User: The target is a family 29 glycosyltransferase (sialyltransferase) from Alphaproteobacteria: MCYRSALSEADLFEMLRGKSVALVGNALSLAERDCGAAIDACDIIIRCNRAPIPDVRSHGARTTFIATSIELPEEIMAERGASHILWMSPPRNALPAWIVRWPNFFLYPKARHEALNAKVPGRPTTGLMVIDLLARSRCRAVALYGFDFFKSQSLSGERDRTQGPHDFDAEERFVRALVAKDRRFSLN

The starting design is a 67-residue minibinder: MSPIDELILDLVYERAIEYGFSQEEARRMGDEVVRELRATPRPTSYREILALLLRLFEELAAERRRR

Backbone model:
């Protein structure tokens, strides 16, 4: 009925304890910035889904964790030099067998997804679920890169955000409130 | 597949998930957006790519919600 992962939450939290963490999201705007060196200076670098690195100047070269809500080929771990894989999505039907067998595999609990979803209307993104995980850990610092909450596309052409099933600003408000309250977090 | 295409796929996927689409629909929407962007003869700045991406996504989302 429920999947188990090789790493428990306690195992993951012990690894994160005292560490500086860069969490790299998928915003296109990051590709125009010079954040790579700062990202690579962190102890643990977490990248989302396909973990793309368009340019080392903007995105850095290192990957420690891949946090994914989508199936990926196993080769991505070696291609990125990643040691850990986190499955974030509540649906388990897409969870590849190789991820289940990965020695450093962590499964984000469905109960945490539900708790987060109760606070943020709409389904949580991969990045938001990782932020929840890091906020509950004892890491030393979390630097967020690649999180612009679709802001750059809203500057030139407003959309009626009430037309969709979700309040797109809710995730931004949640993250900014967290950053204001938890001094370990920075939004870059 | 280029790293920029991968960023676009992941960005569209997460936006579609926020919109309430299934994982299957979100993945297909990403593929459709990338295909349309590749067919566009004027790939230029990241800002222009993002503007086109947003327009295509909203059109696809509207079509799928009408069902």
């Amino acid at each position: 009925m429920c999947y188990r992962s090789a790493l428990s939450e306690a195992d993951l939290f012990e690894m994160l304890r005292g560490k500086s963490v860069a969490l790299v999201g998928n915003a296109l705007s990051l590709a125009e910035r010079d954040c790579g060196a700062a990202i690579d200076a962190c102890d643990i670098i977490i990248r989302c889904n396909r973990a793309p690195i368009p340019d080392v100047r903007s995105h850095g070269a290192r990957t420690t964790f891949i946090a994914t809500s989508i199936e990926l080929p196993e080769e991505i771990m070696a291609e990125r030099g990643a040691s850990h894989i986190l499955w974030m999505s509540p649906p388990r039907n897409a969870l590849p067998a190789w991820i289940v067998r990965w020695p450093n595999f962590f499964l984000y609990p469905k109960a945490r997804h539900e708790a987060l979803n109760a606070k943020v209307p709409g389904r949580p993104t991969t990045g938001l679920m990782v932020i929840d995980l890091l906020a509950r850990s004892r890491c030393r610092a979390v630097a967020l890169y690649g999180f612009d909450f679709f802001k750059s596309q809203s500057l030139s052409g407003e959309r009626d955000r009430t037309q969709g099933p979700h309040d797109f600003d809710a995730e931004e408000r949640f993250v900014r409130a967290l950053v204001a309250k938890d001094r370990r977090f920075s939004l870059n | 597949m280029s790293p920029i295409d991968e960023l676009i796929l992941d960005l569209v996927y997460e936006r579609a998930i926020e919109y309430g689409f299934s994982q299957e629909e979100a993945r297909r929407m990403g593929d459709e957006v990338v295909r349309e962007l590749r067919a566009t003869p004027r790939p230029t700045s990241y800002r222009e790519i993002l503007a086109l991406l947003l327009r295509l996504f909203e059109e696809l989302a509207a079509e799928r919600r009408r069902r």

Where does it sit?

Reply: Its first helix lies across target loops bearing Asn26, Asn49, Arg50, Pro52, Ile70 and Arg123, while its third helix reaches target Leu28, Ala31 and Glu32. All structures and binding changes here are computed by a predictive model, not measured.

User: Binder Ile17 rests against target Arg123. Does phenylalanine in its place impair binding?

Reply: Yes, predicted binding is severely impaired, and the model cannot place the mutant reliably. The rigid ring may be too bulky beside that loop. The starting design remains the incumbent, the best so far.

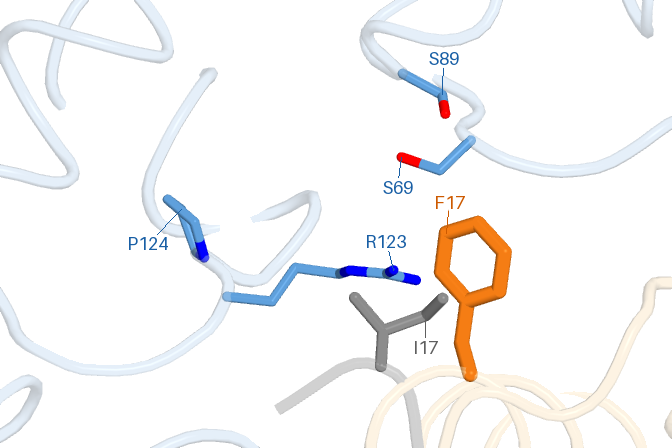
Phenylalanine in place of Ile17 near target Arg123 and Pro124, with the old side chain gray, the new one orange and target residues blue. Dashes in these pictures mark polar contacts in a single prediction; the description keeps to bonds found in a majority of the models.

User: Rate serine in place of binder Glu18, which touches target Phe168 and lies near target Glu171.

Reply: Beneficial, most likely, and this mutant becomes the incumbent. Serine only grazes its surroundings, so the gain probably comes from removing a negative charge beside Glu171.

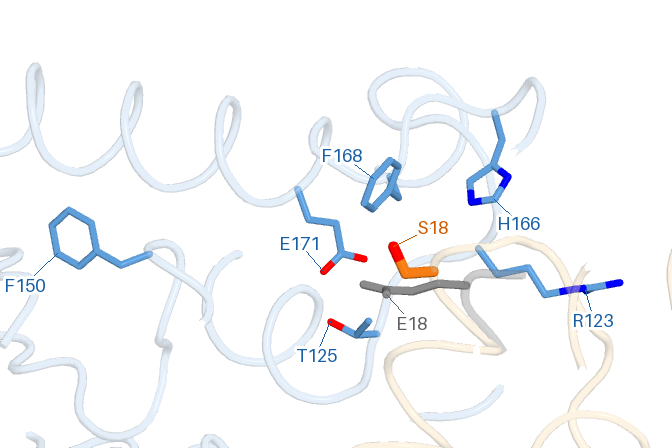
Serine in place of Glu18, with target His166, Phe168 and Glu171.

User: How would glycine in place of that lightly touching Ser18, plus proline in place of Tyr46, change engagement? The tyrosine lies against target Ala31 and Glu32.

Reply: Predicted engagement weakens, so Ser18 and Tyr46 stay. Glycine brushes target Pro165 and His166, while proline trades Ala31 for Leu28 and keeps Glu32. Both residues can destabilize helices, but neither can be blamed individually.

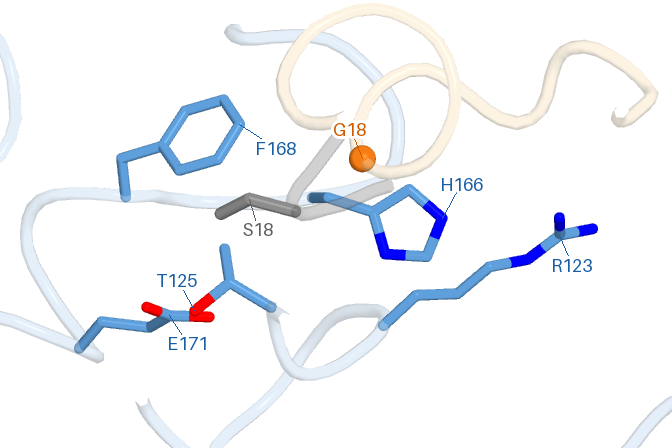
Glycine in place of Ser18, with target His166, Phe168 and Glu171.

User: In the incumbent, Ile17 leans on target Arg123, and their backbones share a hydrogen bond. Does leucine in place of Ile17 impair binding?

Reply: Yes, in the prediction, though less than phenylalanine does. Leucine keeps both interactions, but binder Asp10 loses its hold on target Arg50 and hydrogen-bonds to Asn49 instead. Isoleucine's particular shape may help seat the whole helix.

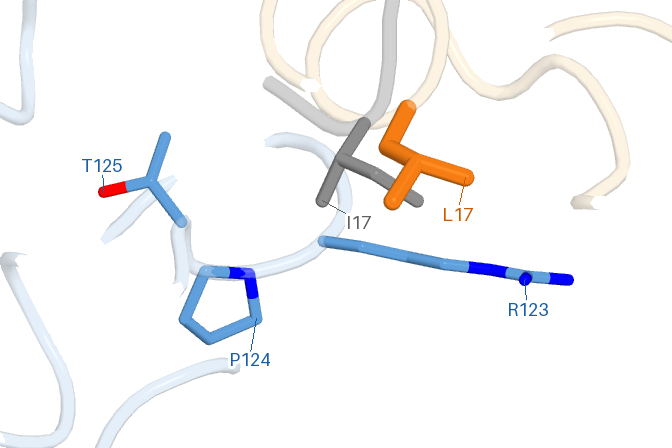
Leucine in place of Ile17, with target Arg123, Pro124 and Thr125.

User: Rate tyrosine in place of Asp10. The aspartate forms a salt bridge with target Arg50, hydrogen-bonds to its backbone, and also contacts Asn26 and Asn49.

Reply: Very harmful, most likely, with no dependable bound structure. Tyrosine removes the charge that complements Arg50 and probably crowds the site.

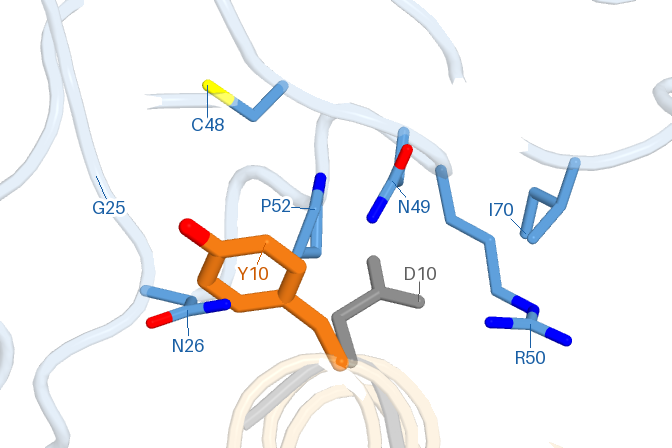
Tyrosine in place of Asp10, laid onto the earlier design's pose, with target Asn26, Asn49 and Arg50.

User: Binder Glu14 hydrogen-bonds to target Asn49 and to Thr126, including its backbone, and touches Thr125. How would serine in its place change engagement?

Reply: Predicted engagement weakens sharply, and the binder's placement becomes uncertain. Serine is polar, but presumably too short to span the partners that glutamate's carboxylate reaches.

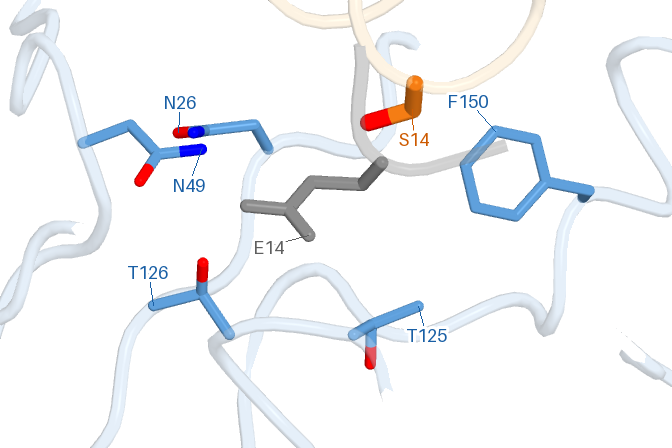
Serine in place of Glu14, with target Asn49, Thr125 and Thr126.

User: Binder Tyr13 covers target Ser69 and Ile70. Does isoleucine in its place impair binding?

Reply: Yes, predicted binding falls steeply. Isoleucine keeps Ile70 but loses Ser69, and the salt bridge from binder Asp10 to target Arg50 disappears. New contacts from binder Ser18 to target Pro165 and His166 do not compensate. A broad ring seems to support the helix better than a compact branched chain.

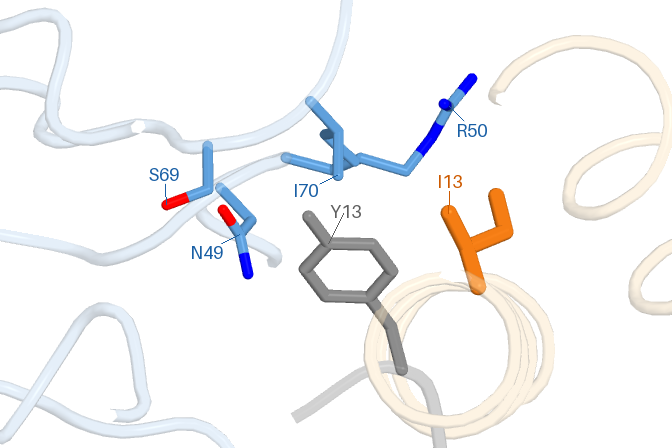
Isoleucine in place of Tyr13, with target Arg50, Ser69 and Ile70.

User: Rate lysine in place of Leu11 together with arginine in place of Ala51. Leu11 nestles against target Asn26 and Leu28, and Ala51 meets target Leu155.

Reply: Strongly harmful, most likely, and no convincing complex emerges. Both mutations put long, charged side chains against target leucines, which could disrupt nonpolar packing. Their separate effects are unknown.

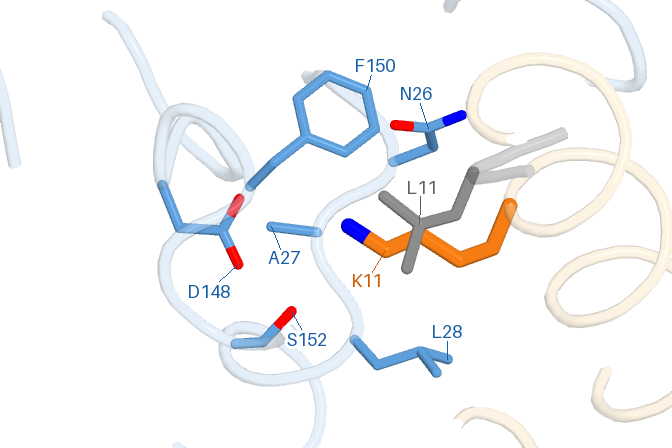
Lysine in place of Leu11, with target Asn26, Leu28 and Phe150.

User: How would glutamine in place of Glu6, with histidine in place of Arg15, change engagement? Glu6 forms a salt bridge with target Arg80 and touches Arg50 and Pro52, while Arg15 lies on target Phe168.

Reply: Engagement is predicted to be much weaker, with no reliable docking. Glutamine gives up the charge that pairs with Arg80, and histidine shortens the reach toward Phe168. Either could be responsible.

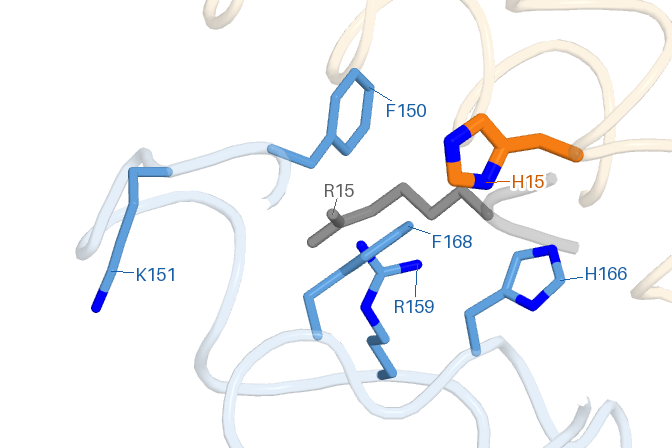
Histidine in place of Arg15, with target Phe150, His166 and Phe168.

User: Does alanine in place of Asp10, with phenylalanine in place of Tyr46, impair binding? Asp10 holds target Arg50, and Tyr46 contacts target Ala31 and Glu32.

Reply: Yes, heavily in the prediction, and the model finds no trustworthy arrangement. Alanine loses the entire carboxylate and phenylalanine only a hydroxyl, so position 10 is the likelier cause, although the pairing cannot establish that.

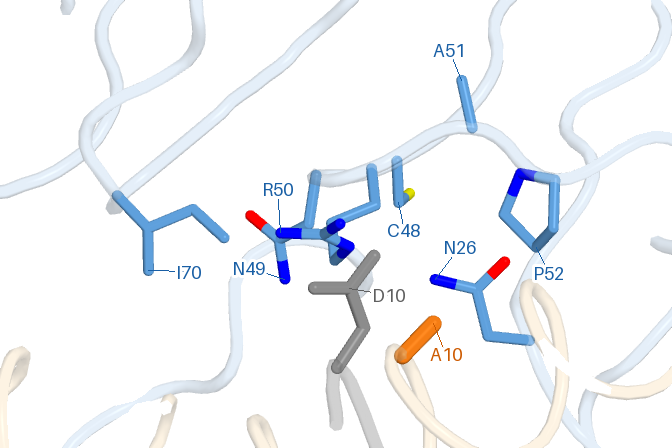
Alanine in place of Asp10, with target Asn49, Arg50 and Pro52.

User: Rate lysine in place of Glu6 alone, the residue paired with target Arg80 and touching Arg50 and Pro52.

Reply: Very harmful, most likely, leaving the binder without a well-defined position. A positive charge near these arginines probably turns attraction into repulsion.

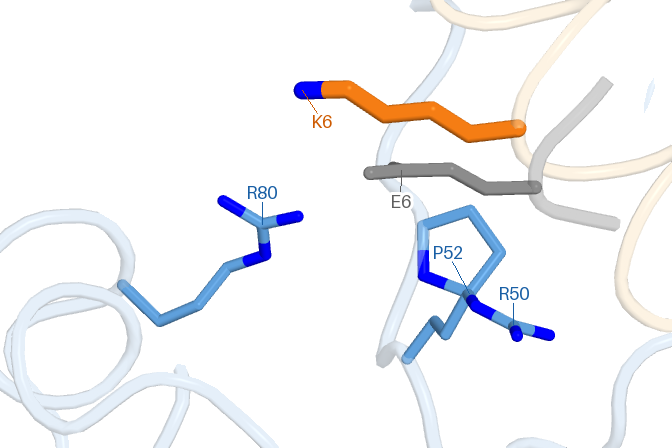
Lysine in place of Glu6, with target Arg50, Pro52 and Arg80.

User: How would lysines in place of both Leu11 and Glu14 change engagement? Leu11 touches target Asn26 and Leu28, and Glu14 bonds to target Asn49 and Thr126.

Reply: Predicted engagement drops greatly, and the bound structure is unresolved. Lysine's ammonium group cannot accept hydrogen bonds as glutamate does, and charge at position 11 may suit Leu28 poorly. Lysine there appears only alongside other mutations, so its own cost remains uncertain.

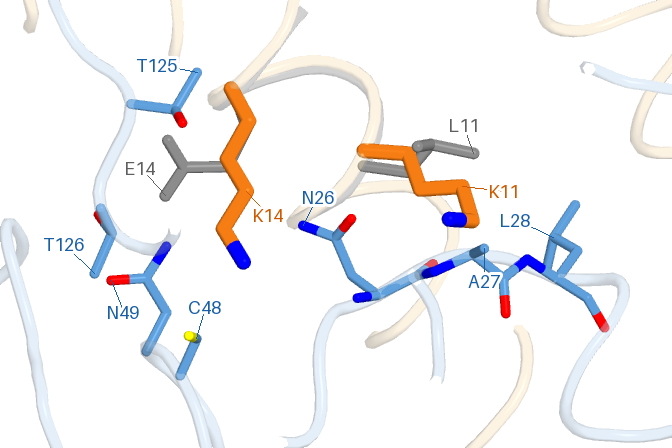
Lysines in place of Leu11 and Glu14, laid onto the earlier design's pose, with target Leu28, Asn49 and Thr126.

User: Does arginine in place of Glu6, the partner of target Arg80, impair binding?

Reply: Yes, the predicted loss is large, again without a credible complex. Arginine fares like lysine, which suggests that positive charge is the problem.

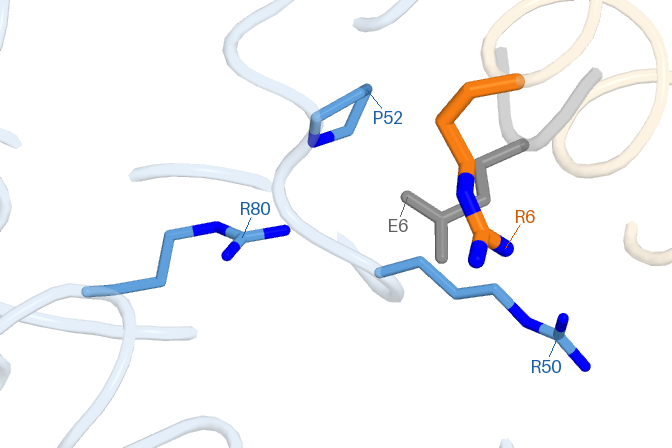
Arginine in place of Glu6, with target Arg50, Pro52 and Arg80.

User: Rate alanine in place of Leu9 together with phenylalanine in place of Tyr13. Leu9 presses on target Arg50, and Tyr13 on target Ser69 and Ile70.

Reply: Beneficial, most likely, making this the new incumbent. Phenylalanine keeps both of tyrosine's contacts, alanine only skims Arg50, and binder Asp31 in the second helix gains a salt bridge to that arginine. Trimming the leucine may make room for the pairing, but neither mutation can claim the credit alone.

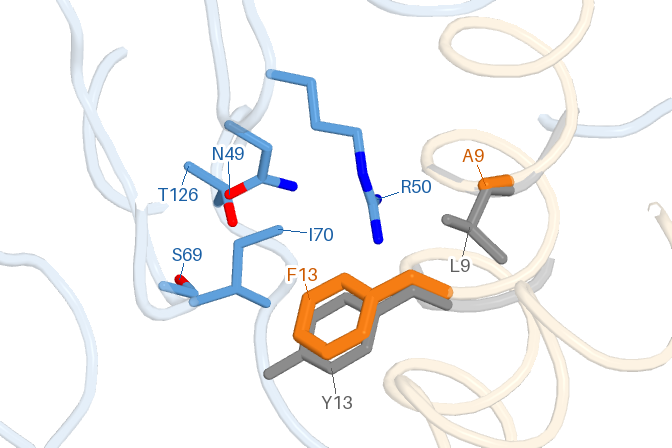
Alanine in place of Leu9 and phenylalanine in place of Tyr13, with target Arg50, Ser69 and Ile70.

User: In this incumbent, Asp10 still has its salt bridge and backbone hydrogen bond to target Arg50. How would asparagine in its place change engagement?

Reply: Predicted engagement weakens drastically, and the model cannot settle on a placement. Asparagine is nearly the same size and can still hydrogen-bond, so the negative charge appears crucial. That also fits the results with tyrosine and alanine, and Asp10 stays.

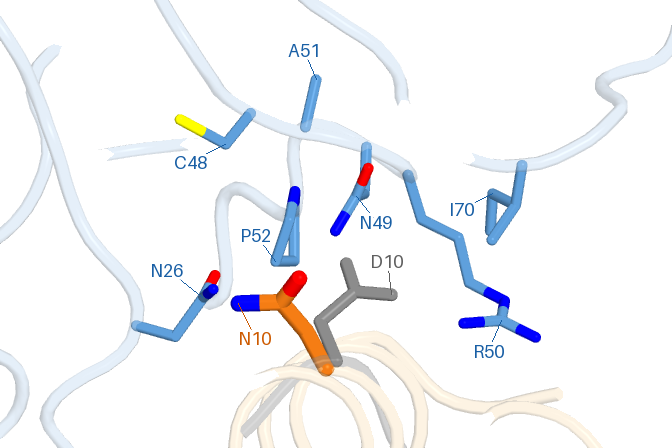
Asparagine in place of Asp10, laid onto the earlier design's pose, with target Asn49, Arg50 and Pro52.

User: Which design is best overall?

Reply: The incumbent carrying Ala9, Phe13 and Ser18 has a confidently modelled interface and far better predicted binding than the start: MSPIDELIADLVFERAISYGFSQEEARRMGDEVVRELRATPRPTSYREILALLLRLFEELAAERRRR

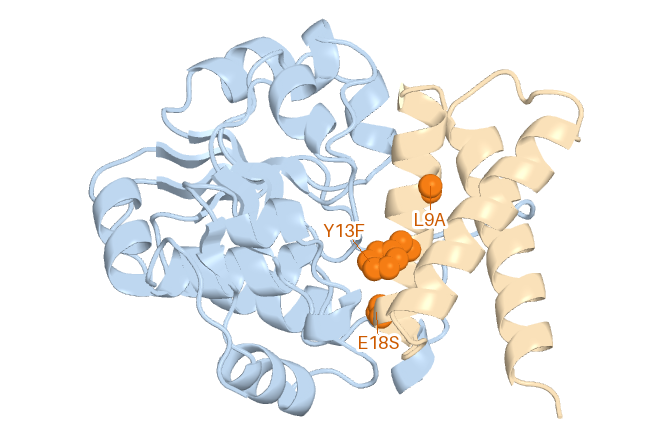
The whole final complex, with the target pale blue, the binder pale orange and side chains that differ from the start as orange spheres.

User: What does this target want from a binder?

Reply: The predictions favor acidic side chains along the first helix: Glu6 for target Arg80, Asp10 for target Arg50, and Glu14 for hydrogen bonds to target Asn49 and Thr126. They also favor an aromatic ring at binder position 13 over target Ser69 and Ile70, isoleucine at 17 against target Arg123, and small, neutral serine at 18 near target Glu171.

With less certainty, because the evidence comes from paired mutations, they support a small residue at 9, with binder Asp31 reaching target Arg50, and keeping Leu11 and Tyr46 against the target's patch around Leu28 and Ala31.

They argue against positive charge at 6, losing the charge at 10, shortening 14, replacing the ring at 13 with isoleucine, leucine or phenylalanine at 17, and an acid at 18.